Student: What is the target?

Tutor: It is histidinol-phosphatase from Bacillota, an enzyme of histidine biosynthesis, possibly just one domain of it. The site is mostly helical, with some loop residues. All structures and binding outcomes here come from prediction, with nothing measured experimentally.

Student: The target sequence is MDGHITLKGNYRKDVLDAFVEQAQKTKLSQLVILEPSSMFLECASLYKEVRATYPCQQEWYQAQNICSIMDYHAFIDAMRRESFPIPVKFGICVDYFTQHEILLSQMKAAYSYDCFVGCIRFIDNIAYSWDPQSKEMLWDKYNAAFLYRRYYEMMYALITSRLFDGVSGFDNIHHMQMKPGYSLQHTYNKLAMLLALQHMYVEDDARDVLSVRGSSGRLSEAFREICMAKHIRIVPCSYAERPEEMCY

The starting minibinder, 71 residues long, is MKFSSEELREILREFLLDGMDENVIELLIRNGLSEEDFEEVIREVLEETKDDEDKQEYIKEIAEAFKEMKR

Predicted structure:
């Protein structure tokens, strides 16, 4: 299966058919479309604090915010009336904010998504993985151990919120290649136990290393091993935005 | 995934020693933690932490919270 491809607002059957054709060529059992919450006009309230914290984050948000969620819902409704040679599922990948759990609950209730997936791209409303901006906004200002603890505290809240079927980018805090200054083993075991109790899955980057551009949702080896030992479902994902990016 | 009695007991022990909130208690109940298993783990952890007055008080508070959730 591929658990995370993105149409990025290109809501047309011929576009989806191209992804499905590629999925057949690579012998995938299932395809899951996840659209990011940041691209939808109606999700602006989730990003109120992010937009206010740094000018570059407001600029980022303006570039993301490109279509109506109602266009996506209409597309899903139309595609659910179609027949595909493999199962096709439709969901949303949502930025988790502790202060916005009510809004996230309302989004989940407003439409019958096949999956509702959470991610953490902002530590206390500040982007942590932008090169070089996040260095000035976070890593140069705060102790790395503190930022790692805050990230996994937010992850704890995401998992215990009961809103999500899965987590995207569980280990993405490692993207800036900072050292946490303490062992993550205890943190990983505790969060994996919670994932198991919630019957949640985790996404992992399944792309061939030689064919990838470099940015990755790849789990650390340590966390992957813990997930396997606790029988947590690991969902392979390409994060493809075009069919040719579905390379395994 | 279906949890065995022993798996649920080990998870409860881990969170009692580390610290837990009502969400974790509720998750354990939803996954089939029995009152017998809960009470036995509480007794074991209370014995293991008998020299730590703060942990003793905390664990007793968790035990009361569990009983209220089961009512």
């Amino acid at each position: 299966m591929d658990g995370h491809i993105t149409l990025k607002g290109n809501y047309r059957k011929d576009v989806l058919d191209a992804f499905v054709e590629q999925a057949q060529k690579t012998k995938l059992s299932q395809l899951v479309i996840l659209e990011p919450s940041s691209m939808f006009l109606e999700c602006a309230s989730l990003y109120k604090e992010v937009r206010a914290t740094y000018p570059c984050q407001q600029e980022w948000y303006q570039a993301q915010n490109i279509c109506s969620i109602m266009d996506y819902h209409a597309f899903i409704d139309a595609m659910r009336r179609e027949s595909f040679p493999i199962p096709v599922k439709f969901g949303i990948c949502v930025d988790y904010f502790t202060q916005h759990e009510i809004l996230l609950s309302q989004m989940k209730a407003a439409y019958s998504y096949d999956c509702f997936v959470g991610c953490i791209r902002f530590i206390d409303n500040i982007a942590y993985s932008w090169d070089p901006q996040s260095k000035e906004m976070l890593w140069d200002k705060y102790n790395a151990a503190f930022l790692y603890r805050r990230y996994y505290e937010m992850m704890y809240a995401l998992i215990t919120s009961r809103l999500f079927d899965g987590v995207s980018g569980f280990d993405n805090i490692h993207h800036m290649q900072m050292k946490p200054g303490y062992s993550l083993q205890h943190t990983y075991n505790k969060l994996a136990m919670l994932l198991a109790l919630q019957h949640m899955y985790v996404e992992d980057d399944a792309r061939d290393v030689l064919s990838v551009r470099g940015s990755s949702g790849r789990l650390s080896e340590a966390f992957r091993e813990i997930c396997m030992a606790k029988h947590i479902r690991i969902v392979p994902c390409s994060y493809a935005e075009r069919p040719e990016e579905m390379c395994y | 995934m279906k949890f065995s009695s022993e798996e649920l007991r080990e998870i409860l022990r881990e969170f009692l020693l580390d610290g837990m909130d009502e969400n974790v208690i509720e998750l354990l109940i939803r996954n089939g933690l029995s009152e017998e298993d809960f009470e036995e783990v509480i007794r074991e952890v209370l014995e293991e932490t008998k020299d730590d007055e703060d942990k003793q008080e905390y664990i007793k508070e968790i035990a009361e919270a569990f009983k209220e959730m089961k009512r």

How do they meet?

Tutor: Binder Phe3, Ile11, Phe15, Leu27 and Leu28 cover a largely nonpolar patch around target Met193, Leu194 and Leu197. Binder Asp18 and Glu26 form salt bridges with target Lys190 and Arg162, respectively. Each design mutates the parent sequence, meaning the best binder so far, and is compared with it.

Student: What happens with p.Glu26Lys and p.Asn31Asp, in the binder's second helix?

Tutor: The design is predicted to bind worse. In the parent, Glu26 pairs with target Arg162, while Asn31 hydrogen-bonds to target His199 and the Leu197 backbone. Lysine reverses a charge and aspartate cannot donate a hydrogen bond, so either might matter, but the mutant has no reliable placement to inspect.

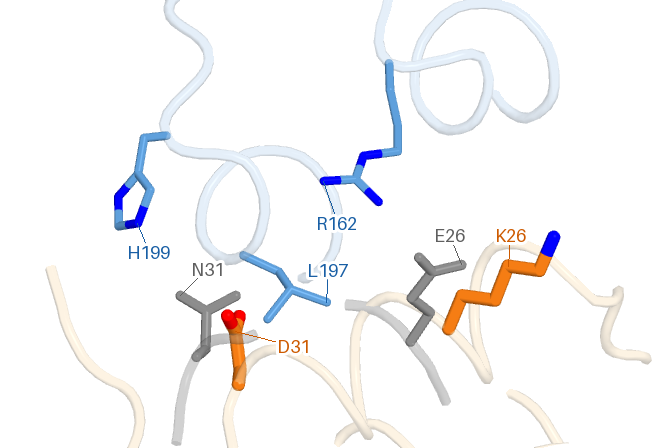
Binder p.Glu26Lys and p.Asn31Asp with target Arg162, Leu197 and His199; old side chains are gray, new ones orange and target residues blue. Only one of the repeated predictions is pictured each time, with dashes for its possible hydrogen bonds; only those that persist from model to model count as bonds in the text.

Student: And p.Glu14Leu with p.Val24Leu?

Tutor: This is a poorer predicted binder. Glu14, in the first helix, hydrogen-bonds to target His186 and rests on Met193; Val24, in the second, only grazes target Tyr156 and Leu194. Leucine cannot keep that hydrogen bond, though with the new binding mode uncertain, the cause is open.

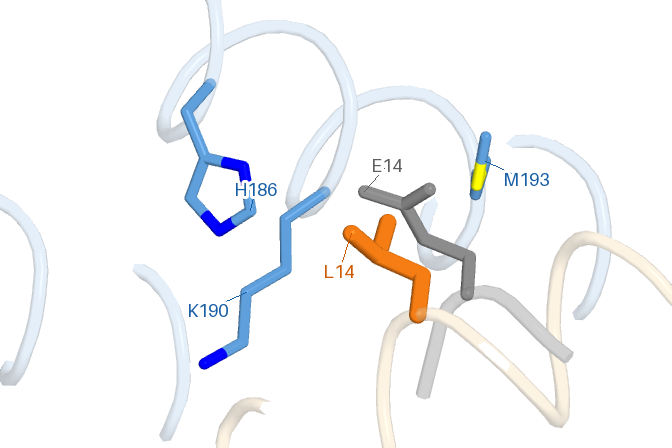
Binder p.Glu14Leu with target His186, Lys190 and Met193.

Student: How about p.Met1Ile with p.Val24Phe?

Tutor: Together they are expected to hurt. Met1, on the binder's opening loop, lies against target His231. Isoleucine is less flexible, and a ring may crowd position 24, but the modelled complex is too uncertain to show either effect.

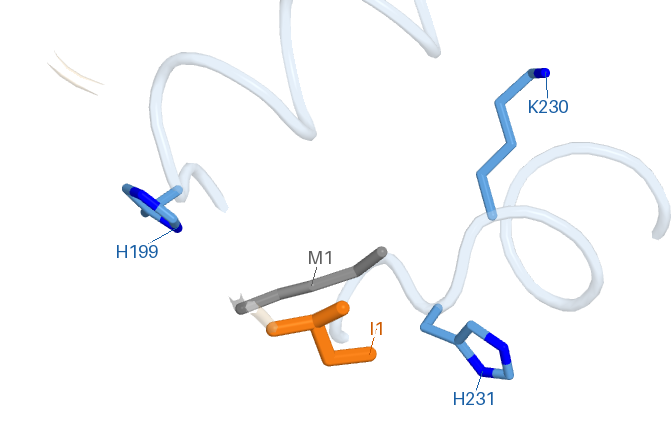
Binder p.Met1Ile with target His199, Lys230 and His231.

Student: What do p.Phe15Met and p.Val24Trp do?

Tutor: They are predicted to be harmful, leaving no dependable arrangement on the target. Phe15, in the first helix, spreads its ring over target Lys190, Met193 and Leu194, and methionine lacks that flat face. All the larger residues at 24 accompany setbacks, but always alongside another mutation.

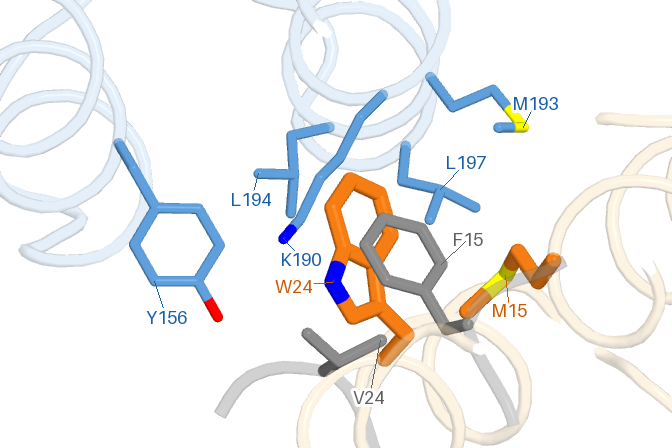
Binder p.Phe15Met and p.Val24Trp with target Tyr156, Lys190, Met193, Leu194 and Leu197.

Student: And p.Phe15Ile alone?

Tutor: It is predicted to bind worse, and its position on the target becomes unclear. Isoleucine is still hydrophobic, so I infer that covering target Lys190, Met193 and Leu194 also depends on phenylalanine's size and shape.

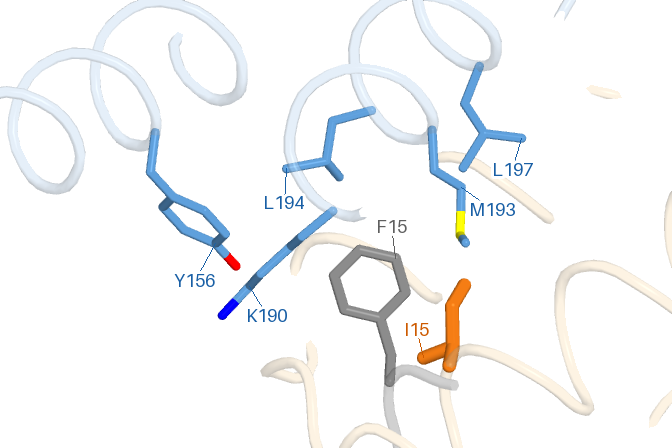
Binder p.Phe15Ile with target Tyr156, Lys190, Met193, Leu194 and Leu197.

Student: What about p.Glu26Lys by itself?

Tutor: It is predicted to be harmless, about level with the parent sequence, which stays. The salt bridge goes, and Lys26 only brushes target Arg162; binder Ile11 also loses touch with target Met193. The bridge seems dispensable, casting suspicion for the earlier setback on p.Asn31Asp, alone or in combination.

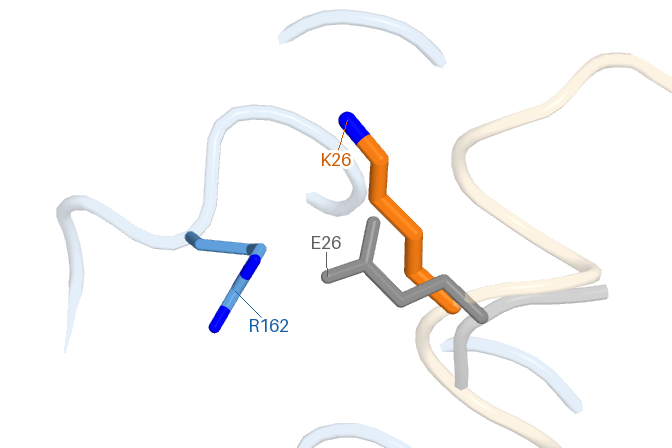
Binder p.Glu26Lys with target Arg162.

Student: How does p.Ile11Lys with p.Asn23Leu fare?

Tutor: Predicted binding is worse. Ile11, in the first helix, sits on target Met193 and Leu197, and Asn23, in the second, meets target Thr160. Putting a charge against nonpolar side chains is plausibly costly, although there is no trustworthy complex to check.

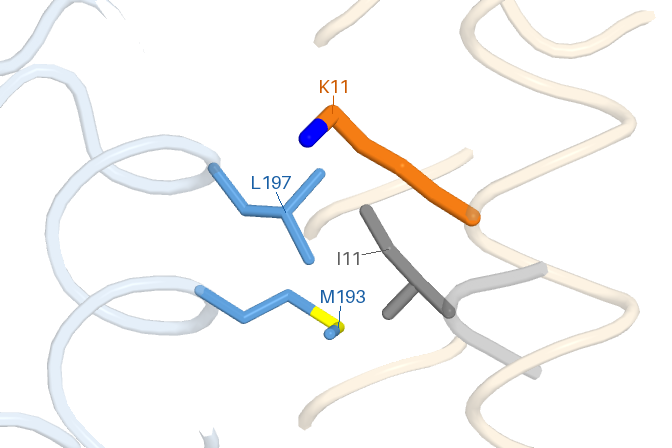
Binder p.Ile11Lys with target Met193 and Leu197.

Student: And p.Leu8Tyr with p.Leu27Phe?

Tutor: The pair is expected to hurt. Leu8, in the first helix, skims target Leu197, while Leu27, in the second, presses against Leu197 and Gln198. The rings may be too bulky here, but the mutant's placement is unresolved.

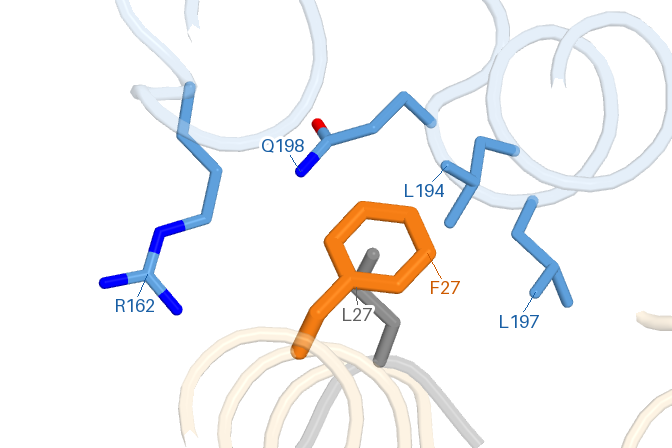
Binder p.Leu27Phe with target Arg162, Leu194, Leu197 and Gln198.

Student: What comes of p.Leu12Ala with p.Leu27Ala?

Tutor: This design is predicted to bind far better, and it becomes the parent sequence. Position 12, in the first helix, has no lasting target contact either way. Ala27 still touches target Leu197 but releases Gln198, which now hydrogen-bonds to binder Arg30. Binder Asp21 also gains a hydrogen bond to target Tyr156. A smaller residue at 27 may let the helix settle better, though position 12 could contribute through the binder's own packing.

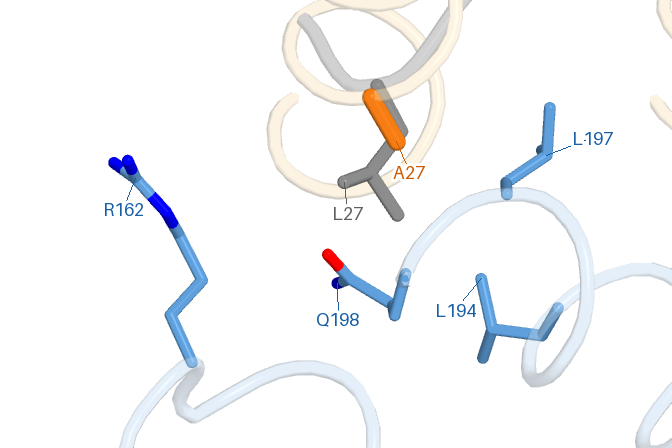
Binder p.Leu27Ala with target Arg162, Leu194, Leu197 and Gln198.

Student: From there, what about p.Glu14Ile with p.Arg30His?

Tutor: It is a much poorer predicted binder. Ile14 keeps the contact with target Met193, Glu14's only partner in this parent. Arg30, in the second helix, lies against target Arg162 despite their like charges and hydrogen-bonds to Gln198; the shorter His30 holds on to neither. That suggests reach matters at 30, without clearing Ile14.

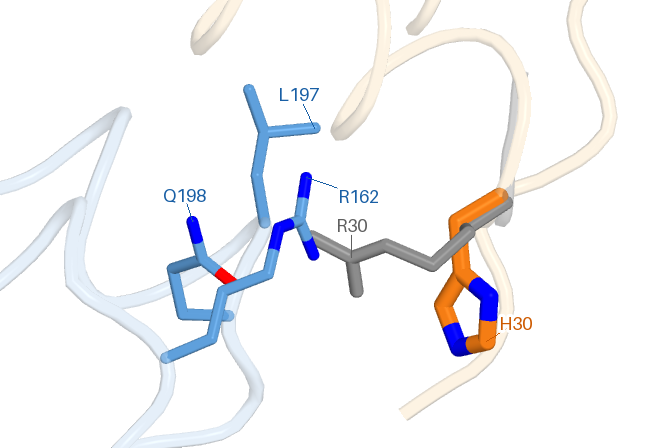
Binder p.Arg30His with target Arg162, Leu197 and Gln198.

Student: And p.Asp18Glu with p.Leu28Met?

Tutor: These are predicted to be very harmful. Glu18, in the first helix, retains the hydrogen bond to target His186 but loses both packing and salt bridge with Lys190. Met28 touches target Leu197 as leucine does, while binder Ile11 slips off target Met193. The longer acid may misplace its charge, though Met28 could share the blame.

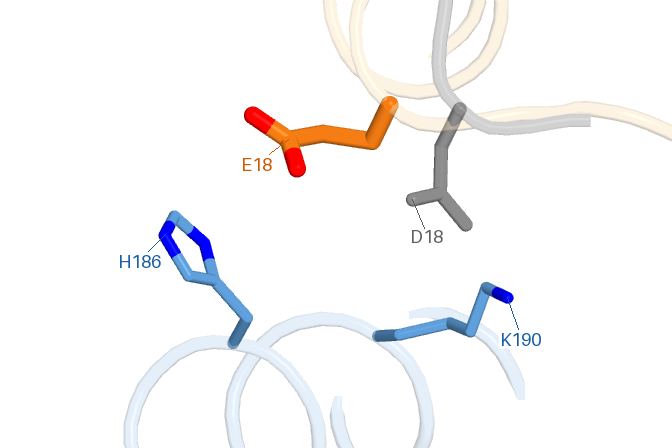
Binder p.Asp18Glu with target His186 and Lys190.

Student: What is the outcome for p.Phe15Trp with p.Asp18Ser?

Tutor: The design is predicted to bind far worse and finds no convincing placement. Both parent residues contact target Lys190. Serine cannot form Asp18's salt bridge, and tryptophan may overfill Phe15's space, but their effects cannot be separated.

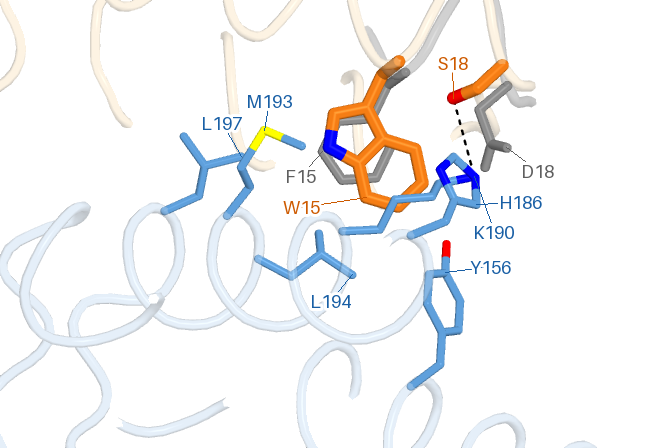
Binder p.Phe15Trp and p.Asp18Ser with target Tyr156, His186, Lys190, Met193, Leu194 and Leu197.

Student: How about p.Met1His with p.Asn23Lys?

Tutor: They are predicted to be helpful, and both pass into the parent sequence. His1 still meets target His231, Lys23 still meets target Thr160, and binder Glu26 loses its salt bridge to target Arg162. These contacts do not explain the gain.

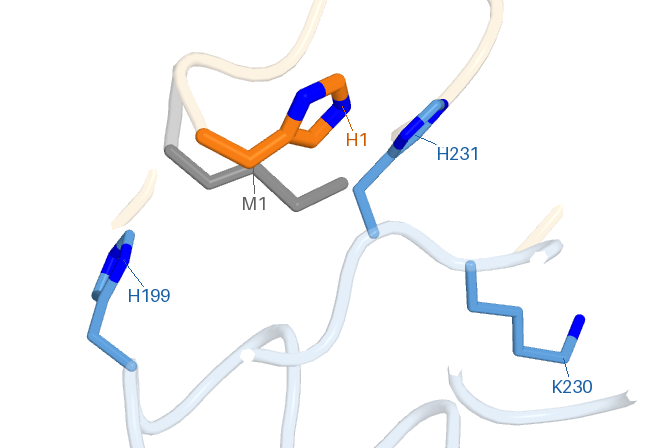
Binder p.Met1His with target His199, Lys230 and His231.

Student: And p.Phe15Gln with p.Asn31Trp?

Tutor: This pair is expected to hurt badly, with no credible complex emerging. Glutamine brings a polar group to Phe15's largely nonpolar seat. Tryptophan is probably unable to reproduce Asn31's hydrogen bonds to target His199 and the Leu197 backbone. Either could be responsible.

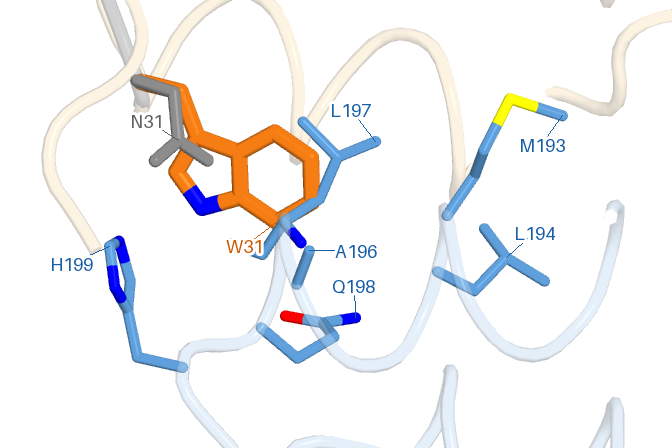
Binder p.Asn31Trp, overlaid on the parent's pose, with target Met193, Leu194, Ala196, Leu197, Gln198 and His199.

Student: What do p.Ile11Asp and p.Glu14Asp do?

Tutor: They make a poorer predicted binder. Asp14 stays against target Met193, but Asp11 scarcely reaches Met193 or Leu197, which isoleucine covers. Along with the lysine design, this suggests that charge suits position 11 poorly, though neither design isolates it.

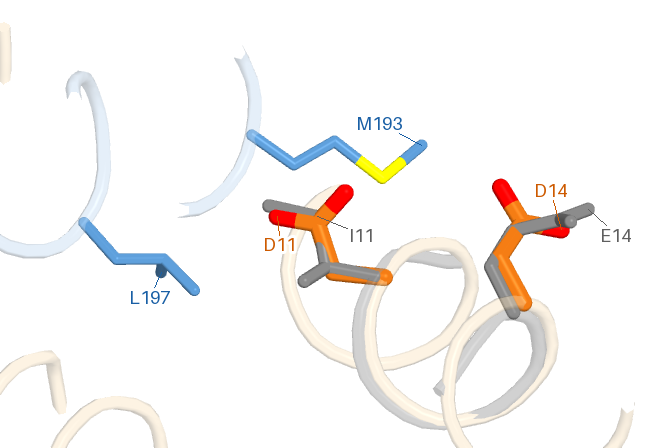
Binder p.Ile11Asp and p.Glu14Asp with target Met193 and Leu197.

Student: And p.Phe3Leu?

Tutor: It is predicted to bind better and is kept. Leu3, on the opening loop, touches target Ala196 and Leu197 just as phenylalanine does, and binder Glu10 gains contact with target Met193. Perhaps the smaller hydrophobic side chain lets the first helix sit more snugly.

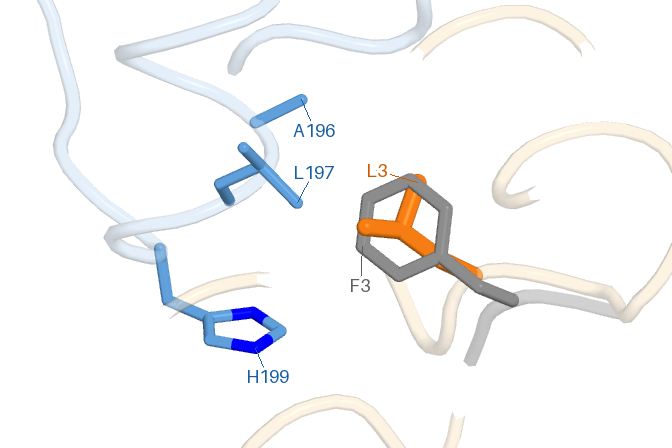
Binder p.Phe3Leu with target Ala196, Leu197 and His199.

Student: Which design is best overall?

Tutor: That last one, carrying p.Met1His, p.Phe3Leu, p.Leu12Ala, p.Asn23Lys and p.Leu27Ala. It is predicted to bind far better than the starting binder, with a confidently modelled interface in which binder Glu26 again pairs with target Arg162.

Its sequence is HKLSSEELREIAREFLLDGMDEKVIEALIRNGLSEEDFEEVIREVLEETKDDEDKQEYIKEIAEAFKEMKR

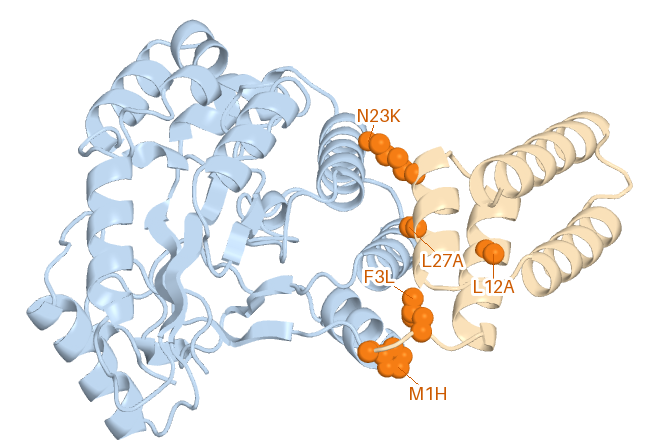
The whole final complex, with the target pale blue, the binder pale orange and side chains that differ from the start as orange spheres.

Student: So what does this target want from a binder?

Tutor: The predictions favor well-fitted hydrophobic cover of target Met193, Leu194 and Leu197: binder Phe15, supported by Ile11, Leu28, leucine at 3 and a small residue at 27. Around that, they favor polar side chains of suitable length: binder Asp18 for target His186 and Lys190, Asp21 for Tyr156, Arg30 for Gln198, and Asn31 for His199 and the Leu197 backbone. Binder Glu26's salt bridge appears optional.

They disfavor replacing Phe15, placing charge at 11, adding bulk at 24 or 27, and changing Asp18, Arg30 or Asn31. Of these preferences, only those at 3, 15 and 26 rest on single mutations, so the others are more tentative.